Minibinder substitutions against a NusG-like N-terminal domain

The target is a bacterial protein containing a NusG-like N-terminal domain. The site on it spans a short helix, a strand and the neighboring loops.

Target sequence: MSTAKWYALYVKSRHEFIVSNELQRKGIITFLPSVTKLNHWTDRKKHVECPLFPGYLFVYIAPSPEEFSKVIKTRGAVTFVSMNPGFPAAVREEEISSLKIMLESGVEIDIYPHLKEGVPVRLRSGVFQGAEGILEKKNNQHIFIVSIKVLGRSVGVKMHADTVEAA

Starting 78-residue minibinder: NRDDTKDAMLAEAERYARELPDEEARKFMRDFLDDFIEKIEEEFDDDDDDDFDEEEFREYILHGMPMLEFFFYFFLNQ

Predicted complex (target, then binder):
């Protein structure tokens, strides 16, 4: 029996939360990275959860036909992200855990539609302790970047230089 | 049209089935395809959109083909 792995799931637009909730009801562990935004749609301010990667969420399943079929047959699910047709691509556990650390920090996150390059680091202290990623030095600041390689996307946060420790 | 896309998928599933040695694997692939097509049809029937987008339907239903390919190689290599 194979060990569970993270996979990226492509879902119908604006169905990310609905699909995530339905998968959880089926007993599947999901991760839907999102940020809270203040919505001025009405006279009263309203907090709204917005997917960090619109159209995508992550599932933690053993790589078997039964598990993949269970996921893809869920209403609103479209397909698994793959790097080769017909072969769902596993997402590195370190990418998922680092993204969770970044989101739990509450620090403002920048989103990049492409992979970024930089010095590999593992953060050993501070609010991002335990996260792995890339450090990009830009003018007066460091940017700590976590990439989700199968999506070709990256996210980053600005950091003070004195909080960085190389892996 | 919808029927042409579904016929193409069914033909490809039969192509895969001819090469699989295990009847349970062949049944799994047929059941998956039937369930997936039904799901997509229901999603398009329940859509609030007034106009049926035949190209969008074809795009979504064709996403079943990579999954069939994955299942085929999984069962072939067991």
């Amino acid at each position: 029996m194979s060990t569970a792995k993270w996979y990226a799931l492509y879902v119908k637009s604006r169905h990310e939360f609905i699909v995530s909730n339905e998968l959880q009801r089926k007993g599947i562990i999901t991760f839907l990275p999102s940020v809270t935004k203040l919505n001025h749609w009405t006279d009263r301010k309203k907090h709204v959860e917005c997917p960090l990667f619109p159209g995508y969420l992550f599932v933690y399943i053993a790589p078997s036909p039964e598990e993949f079929s269970k996921v893809i047959k869920t209403r609103g699910a479209v397909t698994f992200v793959s790097m080769n047709p017909g072969f769902p691509a596993a997402v590195r556990e370190e990418e998922i855990s680092s993204l969770k650390i970044m989101l739990e920090s509450g620090v403002e996150i920048d989103i990049y539609p492409h992979l970024k390059e930089g010095v590999p680091v593992r953060l050993r202290s501070g609010v991002f302790q335990g996260a792995e990623g890339i450090l990009e030095k830009k003018n007066n600041q460091h940017i700590f970047i976590v990439s989700i390689k199968v999506l070709g996307r990256s996210v980053g946060v600005k950091m003070h230089a004195d909080t960085v420790e190389a892996a | 049209n919808r029927d042409d896309t579904k016929d193409a998928m069914l033909a490809e599933a039969e192509r895969y089935a001819r090469e699989l040695p295990d009847e349970e694997a062949r049944k799994f692939m047929r059941d998956f395809l039937d369930d997936f097509i039904e799901k997509i049809e229901e999603e398009f029937d329940d859509d609030d959109d007034d106009d049926f987008d035949e190209e969008e339907f074809r795009e979504y239903i064709l996403h079943g083909m990579p999954m069939l390919e994955f299942f085929f190689y999984f069962f072939l290599n067991q």

The target's helix presents Pro65, Phe68, Ser69, Ile72 and Lys73. A loop bearing Arg75 leads into the strand at Val78 to Phe80, and another loop carries Gly86, Phe87 and Pro88. The binder meets this surface with its second and third helices.

All structures and binding effects described here are computed, and none is measured. Each step alters the template, meaning the best binder so far.

1. Do F71L and F75I, both in helix 3, leave predicted binding unchanged? No, it drops sharply, and the template stays. Binder Phe71 lies against target Pro65, Phe68 and Ser69, whereas leucine reaches only Pro65. Binder Ile75 keeps its predecessor's contact with that proline. Reduced coverage at position 71 is the likelier cause, though the substitutions are not tested separately.

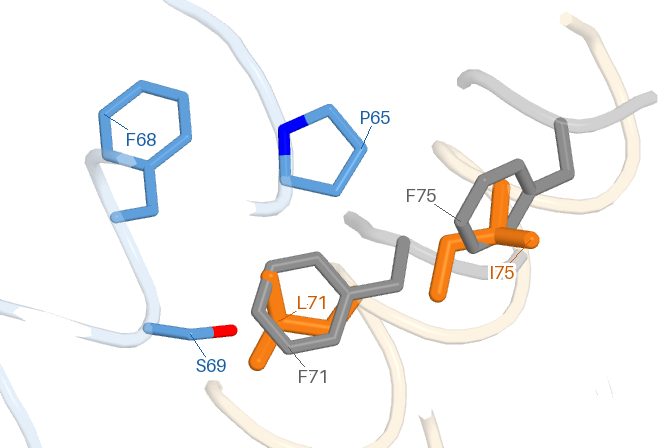
F71L and F75I near target Pro65, Phe68 and Ser69, with old side chains gray, new ones orange and target residues blue. In every panel, a dashed line is a polar contact in that particular model; the text counts only contacts that most of the models share.

2. In what direction, if any, would F32I, F70Y and F75Y move binding? Far downward, by prediction, so all are discarded. In the template, binder Phe32 in helix 2 covers target Ser69, Ile72 and Lys73. In helix 3, binder Phe70 meets target Phe68, Gly86 and Pro88, and binder Phe75 meets target Pro65. The variant cannot be placed reliably on the target, so the effects of removing a ring and adding two hydroxyls remain unresolved.

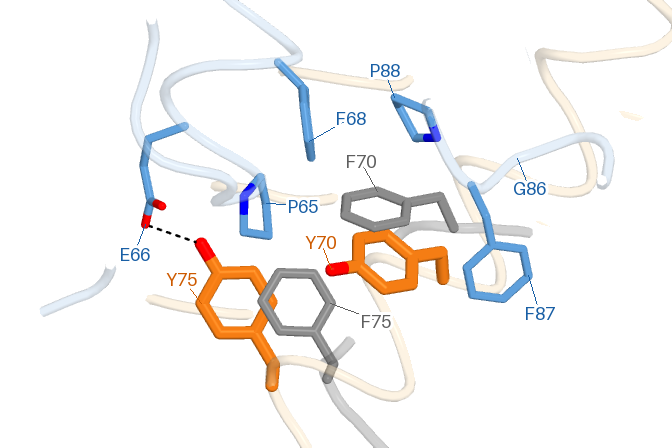
F70Y and F75Y with target Pro65, Phe68 and the Gly86 to Pro88 loop.

3. Is the variant with E43L, E69K and F71L predicted to outperform the template? No, it falls far short and is dropped. Binder Glu43 in helix 2 rests against target Arg75 and hydrogen-bonds to the target's Gly76 backbone, which a leucine side chain cannot do. E69K reverses a charge beside target Gly86, and F71L again removes a ring from against the target helix. No dependable bound arrangement emerges to show which matters most.

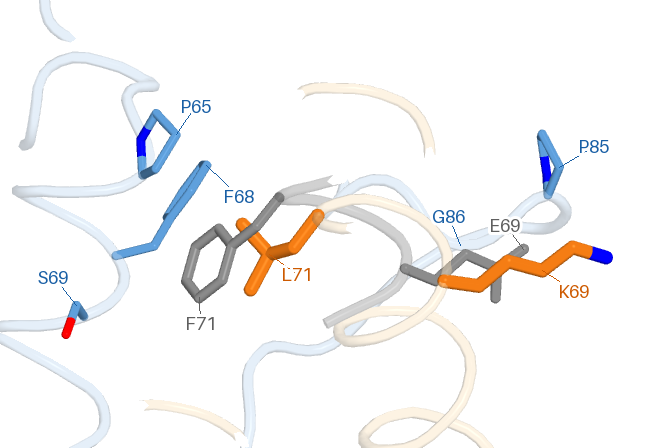
F71L and E69K with target Pro65, Phe68, Ser69 and Gly86.

4. Would K39L and E42Q in helix 2 hurt binding? Yes, predicted binding suffers badly, and neither is kept. Binder Lys39 hydrogen-bonds to the backbone of target Ile72 and Ala77. Leucine still touches target Lys73 and Arg75 but loses those bonds, while binder residue 42 only grazes Arg75 in either form. The lost bonds probably explain the decline, which comes despite new salt bridges from binder Glu43 to target Lys12 and Arg75.

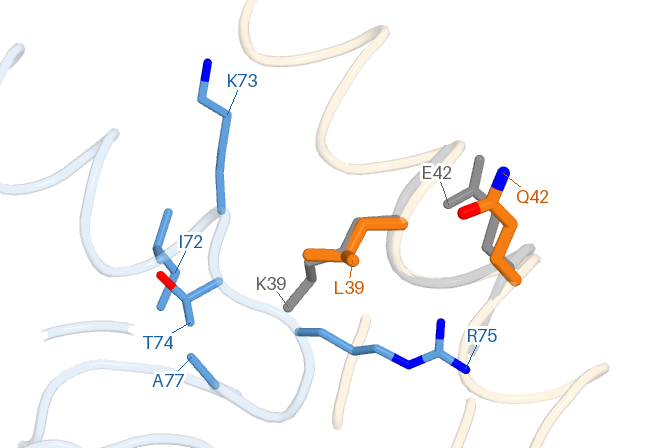
K39L and E42Q beside target Ile72, Lys73, Arg75 and Ala77.

5. Do E42D and P66D leave binding unchanged? No, predicted binding goes up, and this variant becomes the template. Binder Asp42 stays at the fringe of target Arg75. In helix 3, Asp66 settles against target Gly86, which the proline only brushes. Binder Phe70 also gains target Phe87, while binder Glu69 loses Gly86. Replacing a rigid proline may let the helix sit better, but neither substitution can be credited alone.

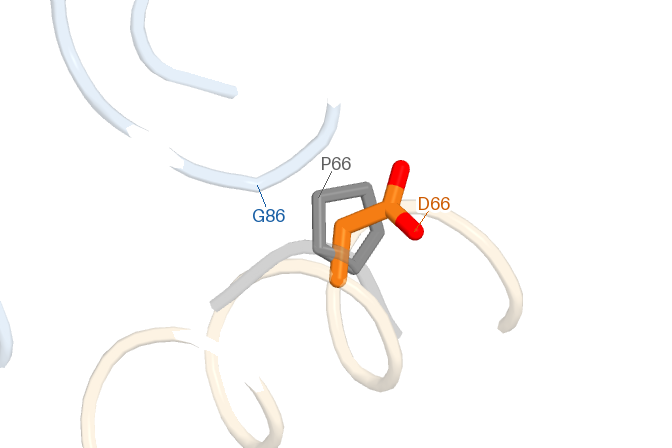
P66D beside target Gly86.

6. Which way, if at all, would M67F move binding? Downward in the prediction, so the template keeps methionine. Binder Met67 in helix 3 touches target Phe68 and Phe80. Phenylalanine keeps Phe80 and adds target Ile72 and Thr79, but loses Phe68. A flexible chain may fit between the target's helix and strand better than a rigid ring.

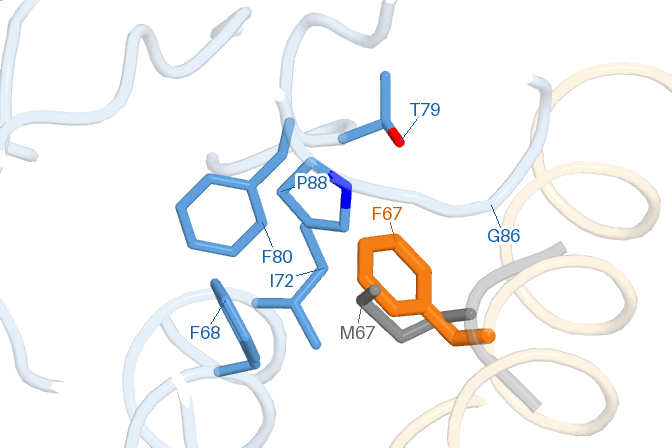
M67F among target Phe68, Ile72, Thr79 and Phe80.

7. Is it correct to say that the F70T variant outperforms the template? No, predicted binding is on par, and the template stands. Threonine keeps the ring's contacts with target Phe68, Gly86 and Pro88, gives up target Phe87 and adds a hydrogen bond to the Gly86 backbone. That bond plausibly compensates for the smaller nonpolar surface.

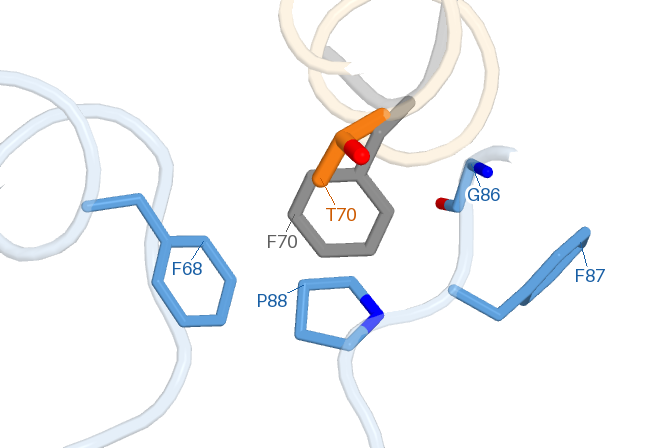
F70T with target Phe68, Gly86, Phe87 and Pro88.

8. Does D46E hurt binding? No, it is predicted to be essentially neutral, and it is not adopted. Either acid at this helix 2 position forms a salt bridge with target Arg75, suggesting that the pairing tolerates an extra methylene.

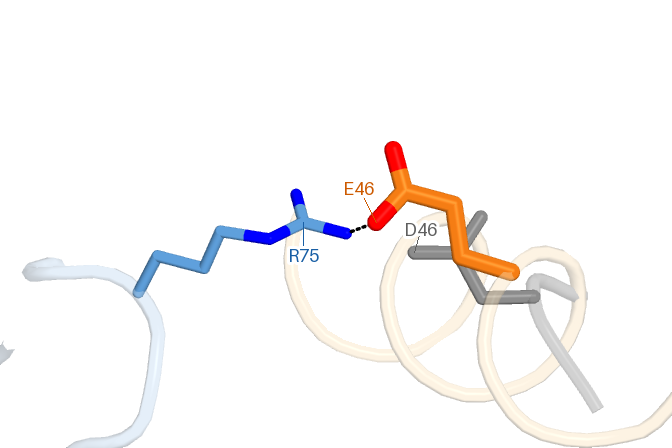
D46E beside target Arg75.

9. Do D46E, Y60R and M67F together leave binding unchanged? No, computed binding falls steeply, and the set is discarded. Binder residue 46 loses its salt bridge to target Arg75. Binder Tyr60 in helix 3 lies against target Lys12 and Val78, but arginine here merely skims target Ala77. Binder Phe67 gains target Ile72 and Val78 while again losing target Phe68. M67F is unfavorable alone and probably contributes, though the larger drop suggests that the substitutions interact.

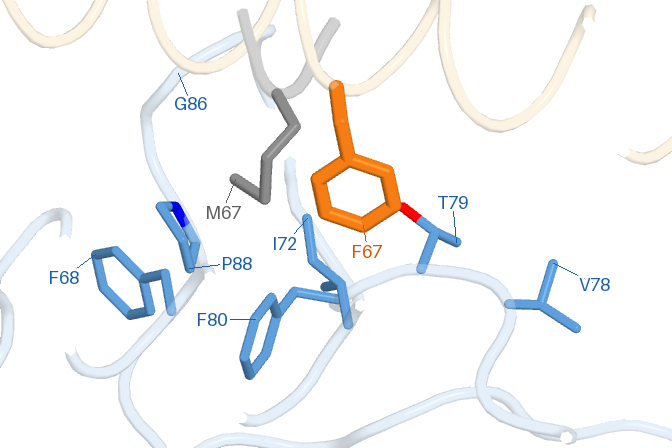
M67F with target Phe68, Ile72, Val78 and Phe80.

10. In what direction, if any, would Y60R alone move binding? Upward, by prediction, giving a new template. Binder Arg60 keeps the tyrosine's contact with target Val78 and hydrogen-bonds to the target's Ala77 backbone, while binder Asp42 gains a backbone hydrogen bond with target Arg75. These gains apparently outweigh the like charge of nearby target Lys12. In step 9 the same arginine lacks this hold, so its value seems to depend on its neighbors.

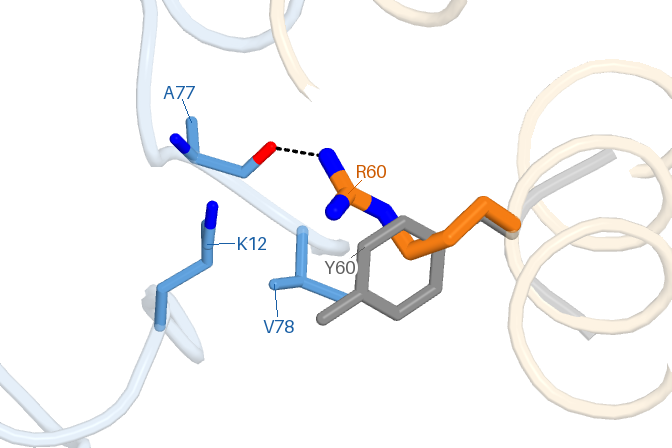
Y60R with target Lys12, Ala77 and Val78.

11. Does the variant with F36Y, F70T and F74M outperform the template? Yes, it is predicted to bind better, and all three carry forward. In helix 2, binder Tyr36 turns a glancing contact with target Ile72 into packing. Binder Thr70 gives up target Phe68 and Pro88, keeps target Phe87 and bonds to the target's Gly86 backbone. In helix 3, binder Met74 retains target Ser64 and Pro65 and also reaches Phe68 and Phe87. Since F70T alone is neutral in step 7, the gain may come from the other two or from the combination.

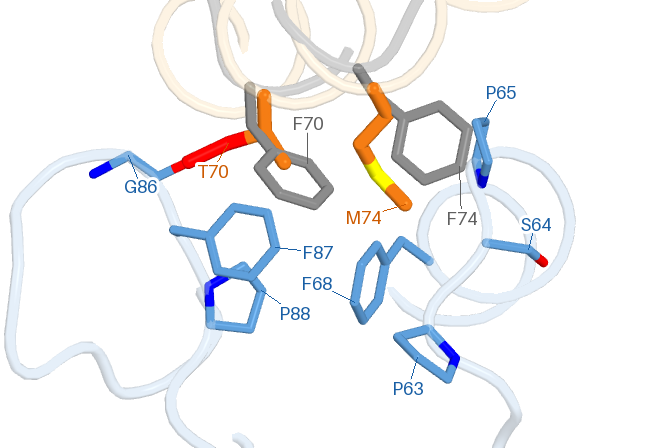
F74M and F70T with target Ser64, Pro65, Phe68, Gly86 and Phe87.

12. Would T5F, D66N and T70F hurt binding? No, the computed effect is about neutral, and the template is retained. Binder position 5 in helix 1 makes no lasting target contact either way, and binder Asn66 sits more snugly on target Gly86 than aspartate does. Binder Phe70 trades the threonine's hydrogen bond for added packing on target Phe68, Gly86 and Pro88. The two ways of meeting this loop again look comparable.

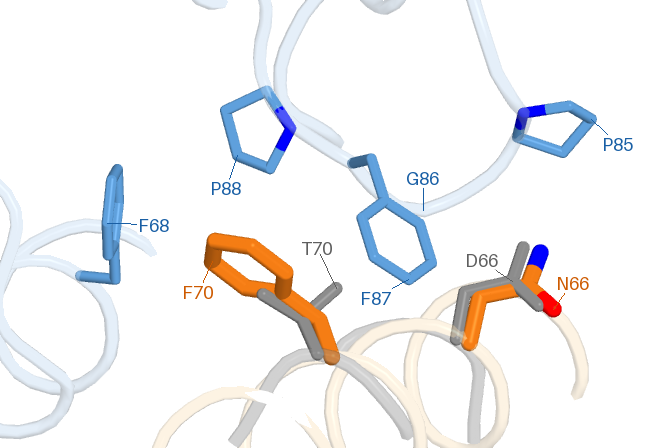
T70F and D66N with target Phe68 and the Pro85 to Pro88 stretch.

13. Does F32V leave binding unchanged? No, predicted binding goes far down, so phenylalanine stays. The ring of binder Phe32 spans target Ser69, Ile72 and Lys73, while the valine variant has no trustworthy placement on the target. Together with F32I in step 2, this suggests that smaller, beta-branched residues cannot cover the patch. They may also suit the binder's helix less well.

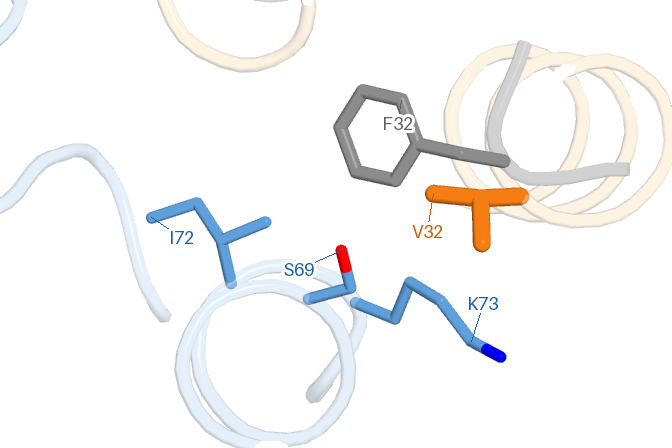
F32V with target Ser69, Ile72 and Lys73.

14. Which way, if at all, would I40V move binding? Predicted binding stays put, as does the template. Neither side chain at this helix 2 position steadily touches the target, which probably explains why trimming a carbon matters little.

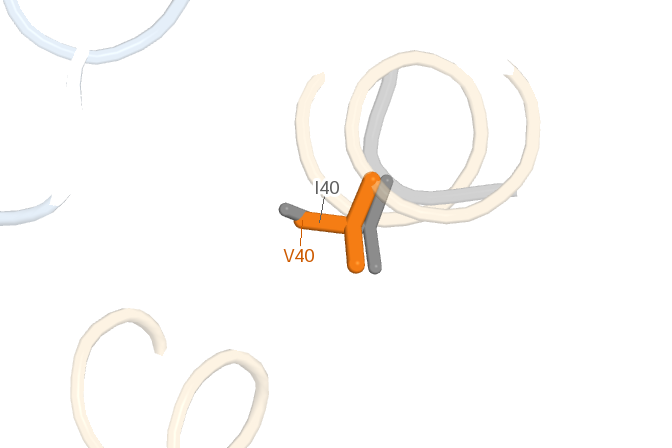
I40V, with no target residue near enough to be drawn.

15. Is the variant with F28V, R60S and F71Y expected to outperform the template? No, it underperforms by a wide margin and is set aside. Binder Phe28 in helix 2 covers target Pro65, Glu66 and Ser69, whereas valine scarcely reaches Pro65. Binder Ser60 loses the arginine's hold on target Ala77 and Val78. Binder Tyr71 keeps target Pro65 and Phe68 and forms hydrogen bonds to Ser69. The two shortened side chains are plausible causes, but the tyrosine's own effect is unknown.

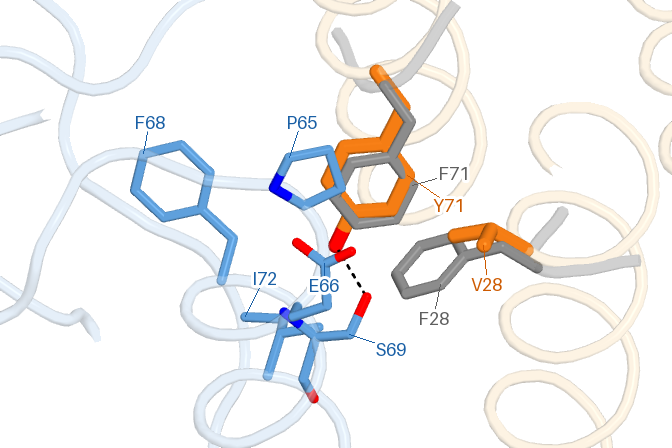
F71Y and F28V with target Pro65, Glu66, Phe68 and Ser69.

16. Does D46E hurt binding on the current template? No, the prediction is again essentially neutral, and aspartate stays. Both acids pair with target Arg75, as in step 8.

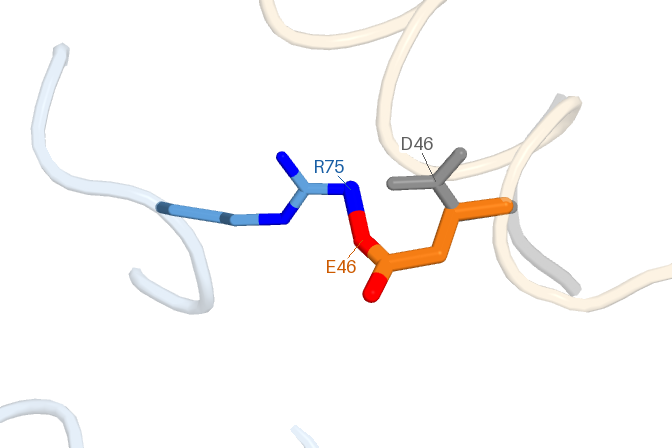
D46E with target Arg75.

The best design is the template from step 11, which carries F36Y, E42D, Y60R, P66D, F70T and F74M and is predicted to bind far better than the start.

Final sequence: NRDDTKDAMLAEAERYARELPDEEARKFMRDFLDDYIEKIEDEFDDDDDDDFDEEEFRERILHGMDMLETFFYMFLNQ

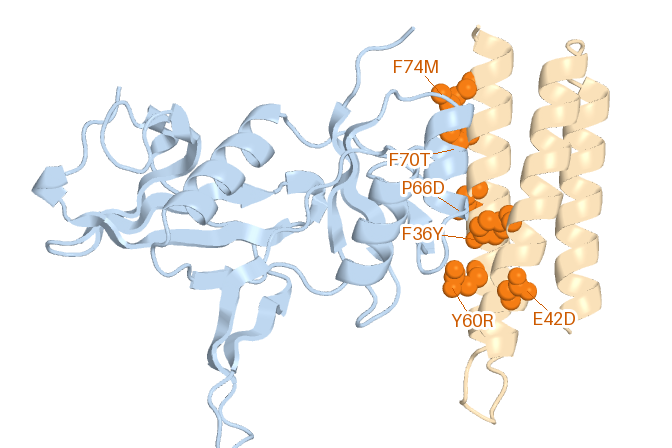
The final complex, with the target pale blue, the binder pale orange and side chains that differ from the start as orange spheres.

Against the target's helix, the predictions favor broad nonpolar coverage. Phenylalanine at binder position 32 has the clearest support, while the case for it at 28 and 71 rests on combined substitutions. Methionine is preferred to phenylalanine at binder position 67, and Met74 and Tyr36 belong to a favorable set. Facing the target's Gly86 loop, binder position 70 accepts threonine or phenylalanine, and Asp66 is favored jointly with Asp42 across the interface.

Around the target's Arg75 loop, the predictions favor long hydrogen-bond donors, binder Lys39 and Arg60, that reach the target backbone. Binder Glu43 also bonds to this loop, and either acid at binder position 46 can pair with target Arg75. The predictions argue against shrinking the rings that cover the target helix, placing phenylalanine at 67, or giving up the backbone hydrogen bonds from 39 and 60.